Designing a minibinder for dephospho-CoA kinase

The target is bacterial dephospho-CoA kinase, the enzyme that completes coenzyme A synthesis. The binder is a helical protein of 63 residues.

Target sequence: MIKVALTGNIASGKTTVQSILERYGYKVLDTDKTAHVLLDELEEIKEAFADFDIVENGKVSRSRLGQIVFDSPGLKKKLEDIIHPAVKRKILEFFEENKNEDLVFTGIPLLFESGMQNIFDKSLLIYTDDNLREKRLILRNHFSVEYAHKRMSAQMSQDEKKELCDYVIYNNGTIEELEISVKSFLALYS

Starting binder: SNEERRREYREQLRFLNNYQVRLESLEEEAEAEGDEALLAEVQELYDFARRKYQKYEALLAAQ

This is the structural model for those sequences.
Amino acid sequence: MIKVALTGNIASGKTTVQSILERYGYKVLDTDKTAHVLLDELEEIKEAFADFDIVENGKVSRSRLGQIVFDSPGLKKKLEDIIHPAVKRKILEFFEENKNEDLVFTGIPLLFESGMQNIFDKSLLIYTDDNLREKRLILRNHFSVEYAHKRMSAQMSQDEKKELCDYVIYNNGTIEELEISVKSFLALYS
Amino acid sequence: SNEERRREYREQLRFLNNYQVRLESLEEEAEAEGDEALLAEVQELYDFARRKYQKYEALLAAQ
């Protein structure tokens, strides 16, 4: 089984590639969705934040927890110390559950920034030109130009990631062109 | 100390950046499924994270 880390900077279309792969029958784990599901499921979070009003209808409220940890470095560390190991356990379980597959994918936008690259066999970067990513952040997220640039500069640069990744797929055109590029990548393992 | 405070602010800025990057998958899921409640929650989190990012950025610049 080959473990592929699928990465990309904000607004690159990484999740579109994840959807294409799933439609082709590949197993894909999205680490960010996994983290959000774990916020709802981990009793350890409820216990660690028991002194705070973070539970709504029996579930952890992302909004209430965010309001607490976004403005408290100590409480953010408390949350990270629970979530990061839990996400890693889910990735390792995903590998074990799918060990008979030829190829599995893990969507992880902060692959290098988190130091997680060594648990994967291959890395695939979804690269989208900076002007296109900026436009998406302004139009979709209603960011100012200045704030869009701050978001784009917060991750390791795409050019640096391109030098570190095993493969690159460009997402500068249509969905049909992207799908052709995904098929070409998959043909390397057929 | 001032160095400890600066480090704390930088770590908080990194956390806020990383959190916003991770929200993208949830935002895209909400859009694809037409989940207006989830999309509203995600937009609220983006707005709050942005305001706190600007706060800590200003605190760091004031050092």

The site is mostly helical. It offers nonpolar surfaces at target Phe70 and Leu110, among charged residues such as Asp32, Arg62, Asp71 and Arg151. The effects described here are computational, with structures and outcomes alike coming from prediction rather than experiment. Each mutant of the binder is compared with the baseline, the best design so far.

1. What follows from threonine in place of Asn18, methionine in place of Gln20 and aspartate in place of Leu45?

Prediction: This mutant is predicted to bind more tightly and becomes the baseline. On helix 1, Met20 gives up a hydrogen bond to target Tyr147 but still lies against target Arg151, while Thr18 only grazes target Leu110. On helix 2, Asp45 trades contact with target Phe70 for a salt bridge to target Arg62. No single mutation can be credited.

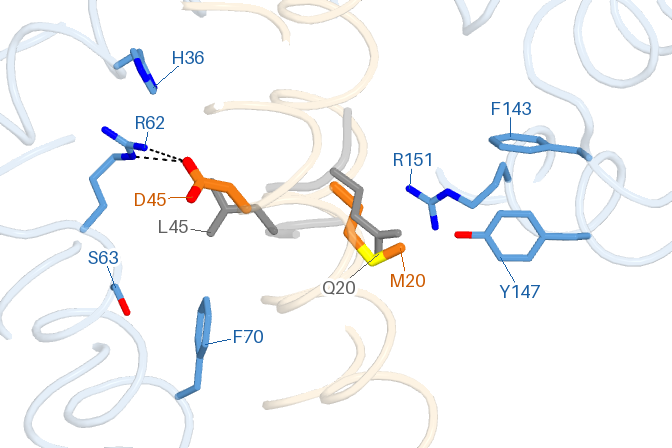
Methionine in place of Gln20 and aspartate in place of Leu45 (old side chains gray, new orange), with target Arg62, Phe70, Tyr147 and Arg151 in blue. Dashes in these pictures mark polar contacts in a single prediction; the text goes by what most predictions agree on, which may be fewer bonds.

2. How does the binder fare with tryptophan in place of Leu39 and histidine in place of Tyr56?

Prediction: Modelled binding is about the same, so the baseline stays. Neither side chain at binder position 39 makes lasting contact with the target. His56 keeps the hydrogen bond to the backbone of target Phe70 but loses the one to target Asp71, which appears dispensable.

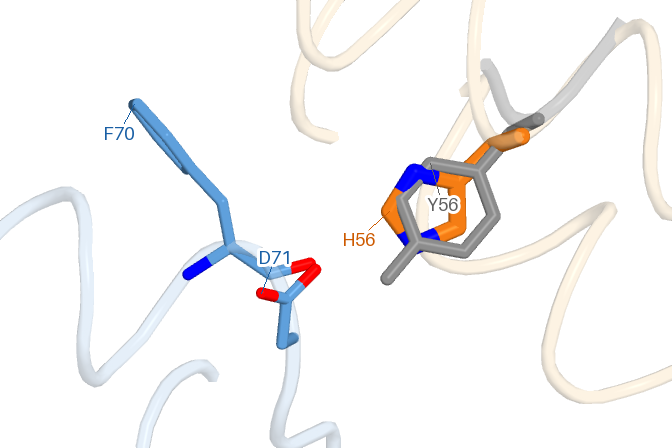
Histidine in place of Tyr56, with target Phe70 and Asp71.

3. What about serine in place of Arg22 and phenylalanine in place of Lys52?

Prediction: Little change in binding is expected, and neither mutation is kept. Ser22 leaves target Leu110 and hydrogen-bonds to target Asp32. Phe52 loses the salt bridge to target Asp71 but lays its ring against target Gln67, Phe70 and Asp71, perhaps an even exchange.

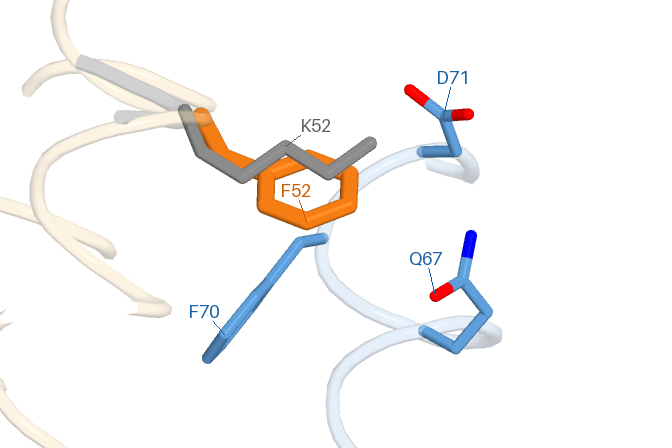
Phenylalanine in place of Lys52, with target Gln67, Phe70 and Asp71.

4. What comes of leucine in place of Glu11, isoleucine in place of Leu16, glutamate in place of Asp45 and isoleucine in place of Tyr53?

Prediction: The mutant is predicted to bind more weakly and is dropped. The longer Glu45 keeps the salt bridge to target Arg62 and adds a hydrogen bond to target His36, while the other mutated positions keep similar contacts. Packing is lost elsewhere, on target Asp32, His36 and Ala154, but no clear cause emerges.

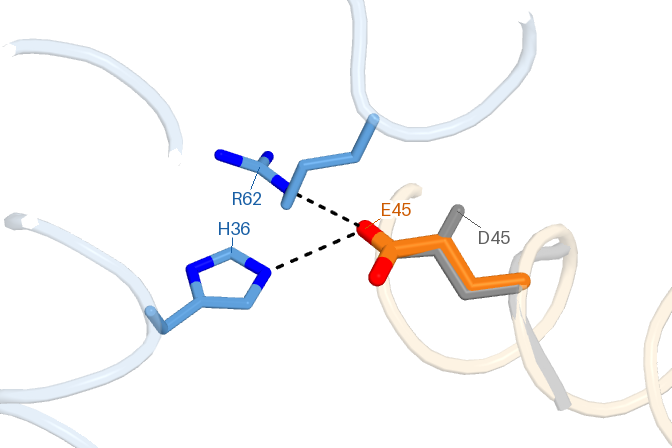
Glutamate in place of Asp45, with target His36 and Arg62.

5. What happens with isoleucine in place of Leu16 and phenylalanine in place of Lys52?

Prediction: Computed binding holds level, leaving the baseline in place. Ile16 rests on target Phe70 as leucine does, and Phe52 again swaps a salt bridge for packing. This suggests that Ile16 alone does not explain mutant 4.

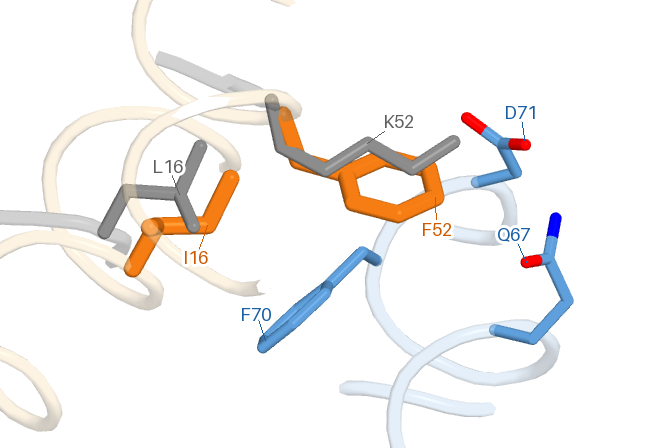
Phenylalanine in place of Lys52 and isoleucine in place of Leu16, with target Gln67, Phe70 and Asp71.

6. What is the effect of arginine in place of Glu11, asparagine in place of Met20 and serine in place of Arg22?

Prediction: This combination is predicted to bind far more weakly, and the baseline stands. Asn20 still touches target Arg151, but binder Glu24 loses its salt bridge there and binder Asn17 a backbone hydrogen bond. Arg11 and Ser22 hardly reach the target. Since mutant 3 tolerates Ser22, disruption around target Arg151 is a plausible cause.

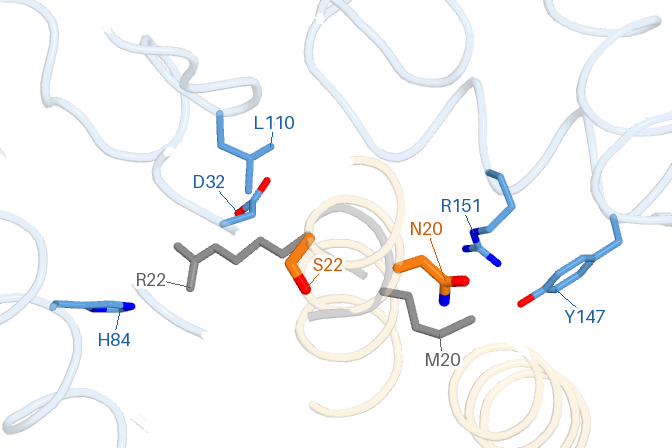
Asparagine in place of Met20 and serine in place of Arg22, with target Asp32, Leu110 and Arg151.

7. How about glycine in place of Glu11, serine in place of Arg22 and tyrosine in place of Lys52?

Prediction: The mutant is predicted to bind about as tightly as the baseline and is not adopted. Binder position 11 only brushes target Lys76, so glycine removes little contact. Ser22 hydrogen-bonds to target Asp32, and Tyr52 lies against target Phe70 and Asp71, possibly offsetting the lost salt bridge.

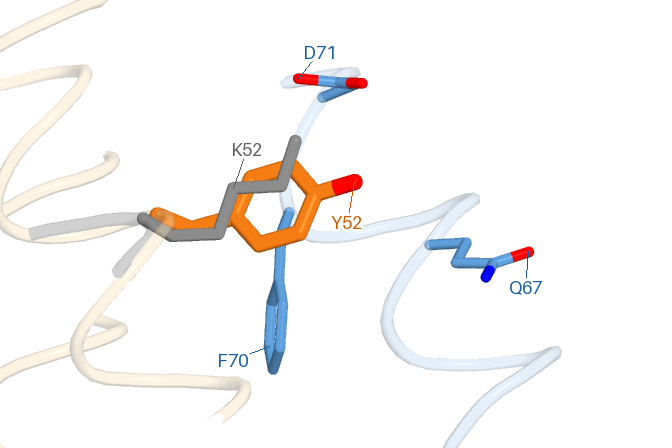
Tyrosine in place of Lys52, with target Gln67, Phe70 and Asp71.

8. What results from isoleucine in place of Phe15, alanine in place of Val21, aspartate in place of Glu24 and glutamate in place of Phe48?

Prediction: Far weaker binding is predicted, and the mutant is discarded. It cannot be placed reliably on the target. In the baseline, binder Phe15 and Phe48 meet target Phe70, Val21 covers target Leu110, and Glu24 pairs with target Arg151. Shrinking three side chains and charging the fourth probably undermines several anchors together.

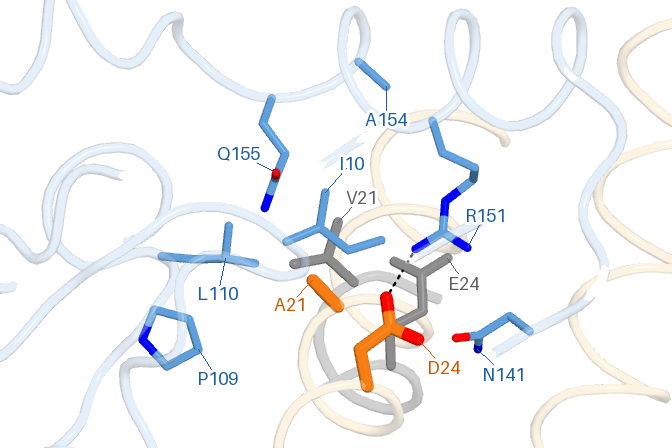
Alanine in place of Val21 and aspartate in place of Glu24, with target Ile10, Leu110 and Arg151.

9. What do glutamate in place of Gln12 and aspartate in place of Glu41 do?

Prediction: They leave predicted binding essentially unchanged, and the baseline remains. Glu12 replaces hydrogen bonds to target Lys76 and the Phe70 backbone with a salt bridge to that lysine. The shorter Asp41 loses its hydrogen bond to target His36 but still pairs with target Arg62 and avoids the like charge of target Asp40. Gains and losses may cancel.

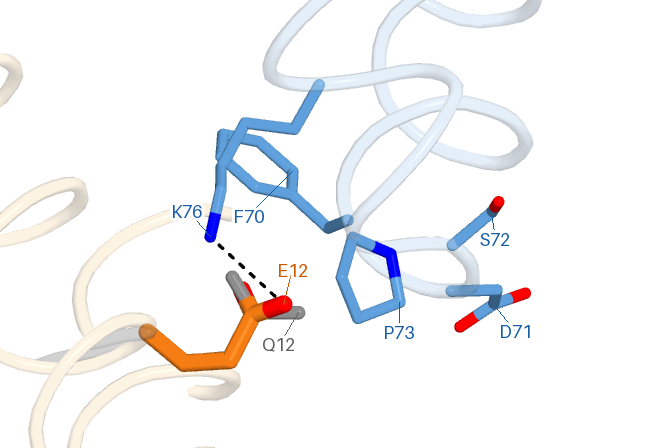
Glutamate in place of Gln12, with target Phe70, Pro73 and Lys76.

10. How does the design respond to glutamine in place of Asn17 and histidine in place of Glu28?

Prediction: It is predicted to bind more weakly, so both mutations are set aside. Gln17 keeps a backbone hydrogen bond to target Arg151 but loses the side-chain one. His28 touches target Thr15 without glutamate's hydrogen bond. Either loss could be responsible.

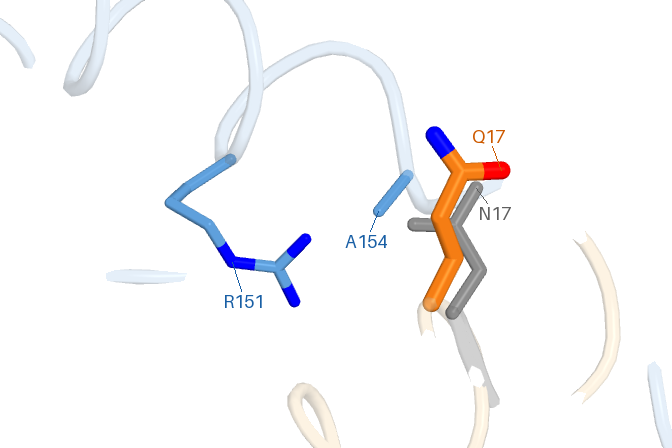
Glutamine in place of Asn17, with target Arg151 and Ala154.

11. What follows from asparagine in place of Glu28, leucine in place of Glu41 and glutamine in place of Arg50?

Prediction: Expected binding is far weaker, and the baseline is retained. No dependable arrangement of the complex emerges, so only the old contacts offer clues. Leucine cannot reproduce Glu41's salt bridge to target Arg62 or hydrogen bond to target His36. The contacts of Glu28 with target Thr15 and Arg50 with target Tyr147 may also matter.

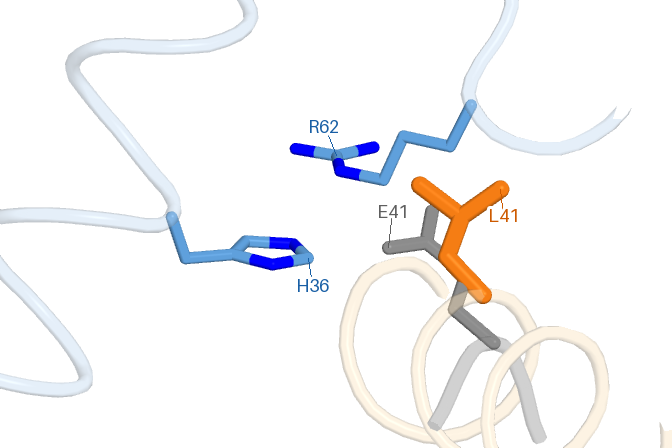
Leucine in place of Glu41, with target His36 and Arg62.

12. What happens with glycine in place of Glu11, asparagine in place of Ser25, aspartate in place of Glu31 and leucine in place of Asp45?

Prediction: Predicted to bind more tightly, this mutant becomes the baseline. Asn25 keeps serine's hydrogen bond to target Asp32 and adds packing there. Gly11 and Asp31 have little or no target contact. The restored Leu45 leans on target Arg62 without a salt bridge, so that pairing seems unnecessary. Which mutation drives the gain is unresolved.

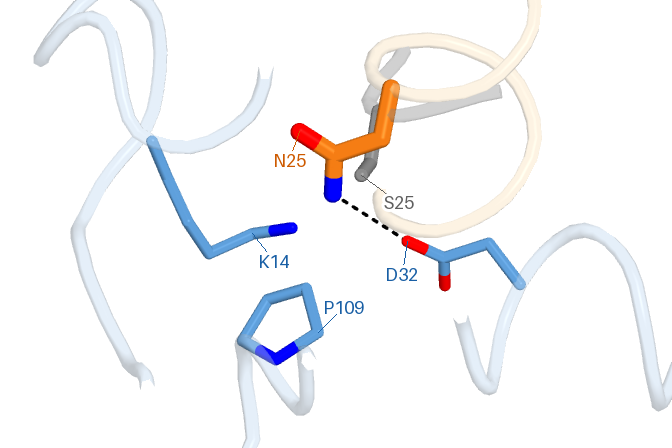
Asparagine in place of Ser25, with target Lys14, Asp32 and Pro109.

13. What about tryptophan in place of Glu24 and isoleucine in place of Lys52?

Prediction: The mutant is predicted to bind far more weakly and is not kept. Its position on the target is uncertain, but neither new side chain can form the old salt bridges, Glu24 to target Arg151 and Lys52 to target Asp71. Other mutants tolerate losing Lys52's charge, which casts suspicion on the bulky Trp24, although isoleucine is untested alone.

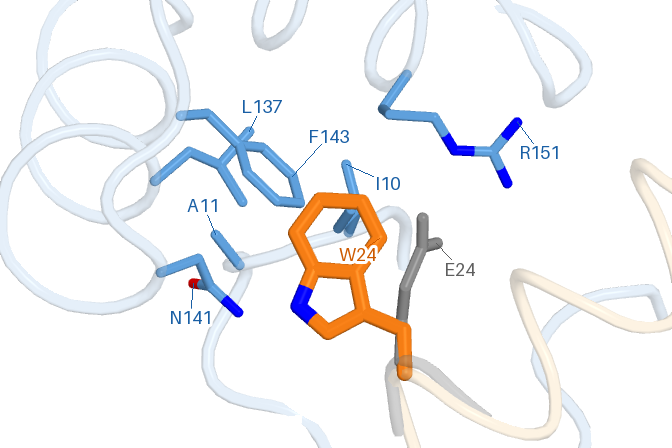
Tryptophan in place of Glu24, laid onto the earlier design's pose, with target Ile10, Phe143 and Arg151.

14. What comes of phenylalanine in place of Gln12 and arginine in place of Asn17?

Prediction: Modelled binding weakens, and the baseline stays. Phe12 spreads over target residues 70 to 73 and Lys76, but cannot make glutamine's hydrogen bonds to the backbone of target Val69 and Phe70. Arg17 loses hydrogen bonds to target Arg151 and Ala154. The extra packing apparently fails to repay these polar losses.

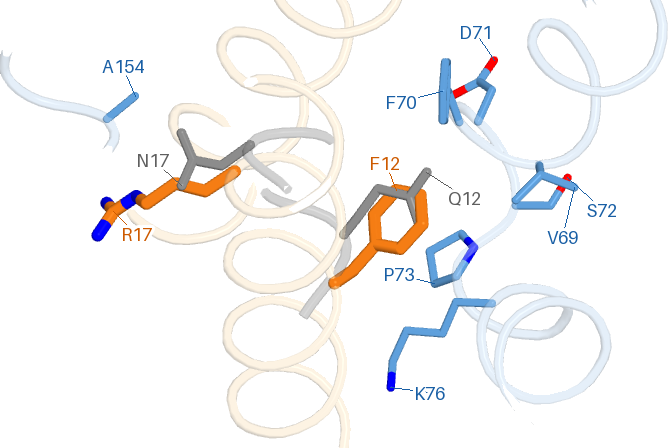
Phenylalanine in place of Gln12 and arginine in place of Asn17, with target Phe70, Pro73 and Ala154.

15. What is the effect of methionine in place of Phe48 and phenylalanine in place of Lys52?

Prediction: The design is predicted to bind more tightly, and both mutations enter the baseline. Flexible Met48 keeps contact with target Gly66, Gln67 and Phe70 and also reaches Ser63. Phe52 covers target Phe70 and Asp71 without the salt bridge. As mutants 3 and 5 show no gain with Phe52, the benefit may come from Met48 or the pairing.

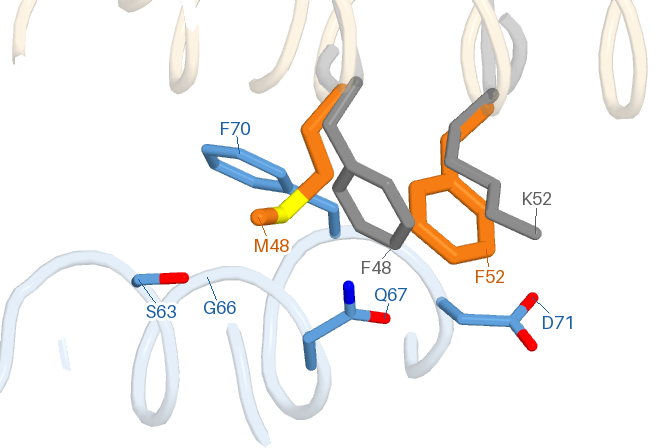
Methionine in place of Phe48 and phenylalanine in place of Lys52, with target Ser63, Gln67, Phe70 and Asp71.

16. What results from valine in place of Glu33, aspartate in place of Glu41, methionine in place of Glu44 and tyrosine in place of Leu45?

Prediction: This mutant is predicted to bind far more weakly, so the baseline holds. Val33 forfeits a salt bridge to target Lys33, and Met44 finds no steady partner. Asp41, tolerated in mutant 9, still engages target His36 and Arg62. Tyr45 gains packing and backbone hydrogen bonds around target Arg62 and Ser63. The lost salt bridge or tyrosine's bulk may be costly, but the contacts do not settle it.

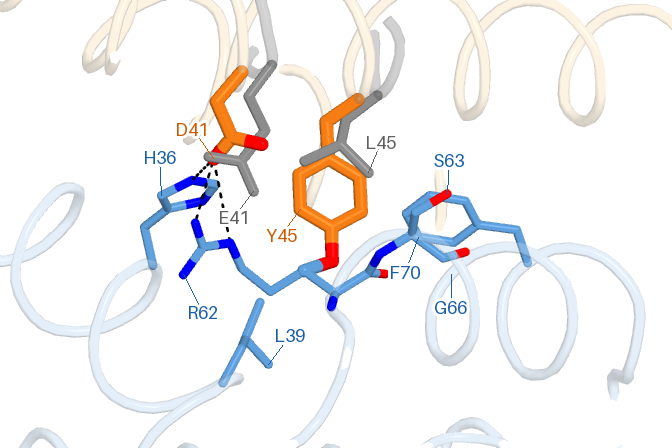
Tyrosine in place of Leu45 and aspartate in place of Glu41, with target His36, Arg62 and Ser63.

The best design is mutant 15, predicted to bind far more tightly than the start, with a confidently modelled interface. It differs from the start by Gly11, Thr18, Met20, Asn25, Asp31, Met48 and Phe52.

Final binder: SNEERRREYRGQLRFLNTYMVRLENLEEEADAEGDEALLAEVQELYDMARRFYQKYEALLAAQ

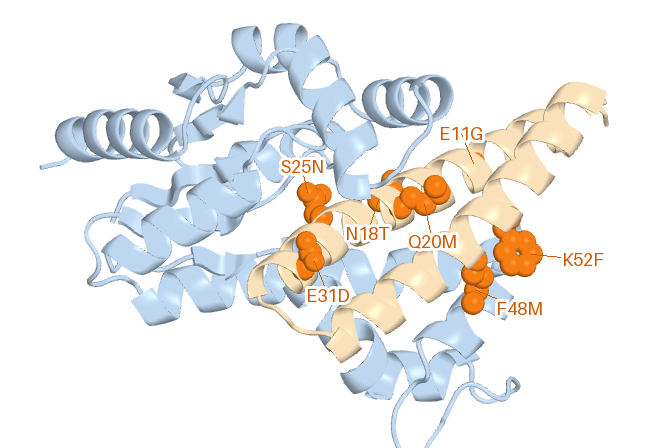
The final complex, with the target pale blue, the binder pale orange and side chains that differ from the start as orange spheres.

The predictions favor a binder that surrounds target Phe70 with nonpolar and aromatic side chains, here Phe15, Leu16, Tyr19, Met48, Ala49 and Phe52, while binder Val21 covers target Leu110. Around target Arg151, they favor binder Asn17 for hydrogen bonding, Met20 for packing and Glu24 for opposite charge. Other favored binder residues are Gln12 at the backbone of target Val69 and Phe70, Glu28 at target Thr15, Glu33 at target Lys33, and an acid at position 41 facing target Arg62. Binder position 45 accepts leucine or aspartate, and positions 22, 39 and 56 appear to allow some variation.

The predictions disfavor mutants that shrink or charge the nonpolar anchors, remove those acidic side chains, lengthen binder Asn17 or enlarge binder position 45, though each warning comes from mutations made in combination. Added contact alone is a poor guide, and the favored designs improve their packing while keeping the main polar pairings intact.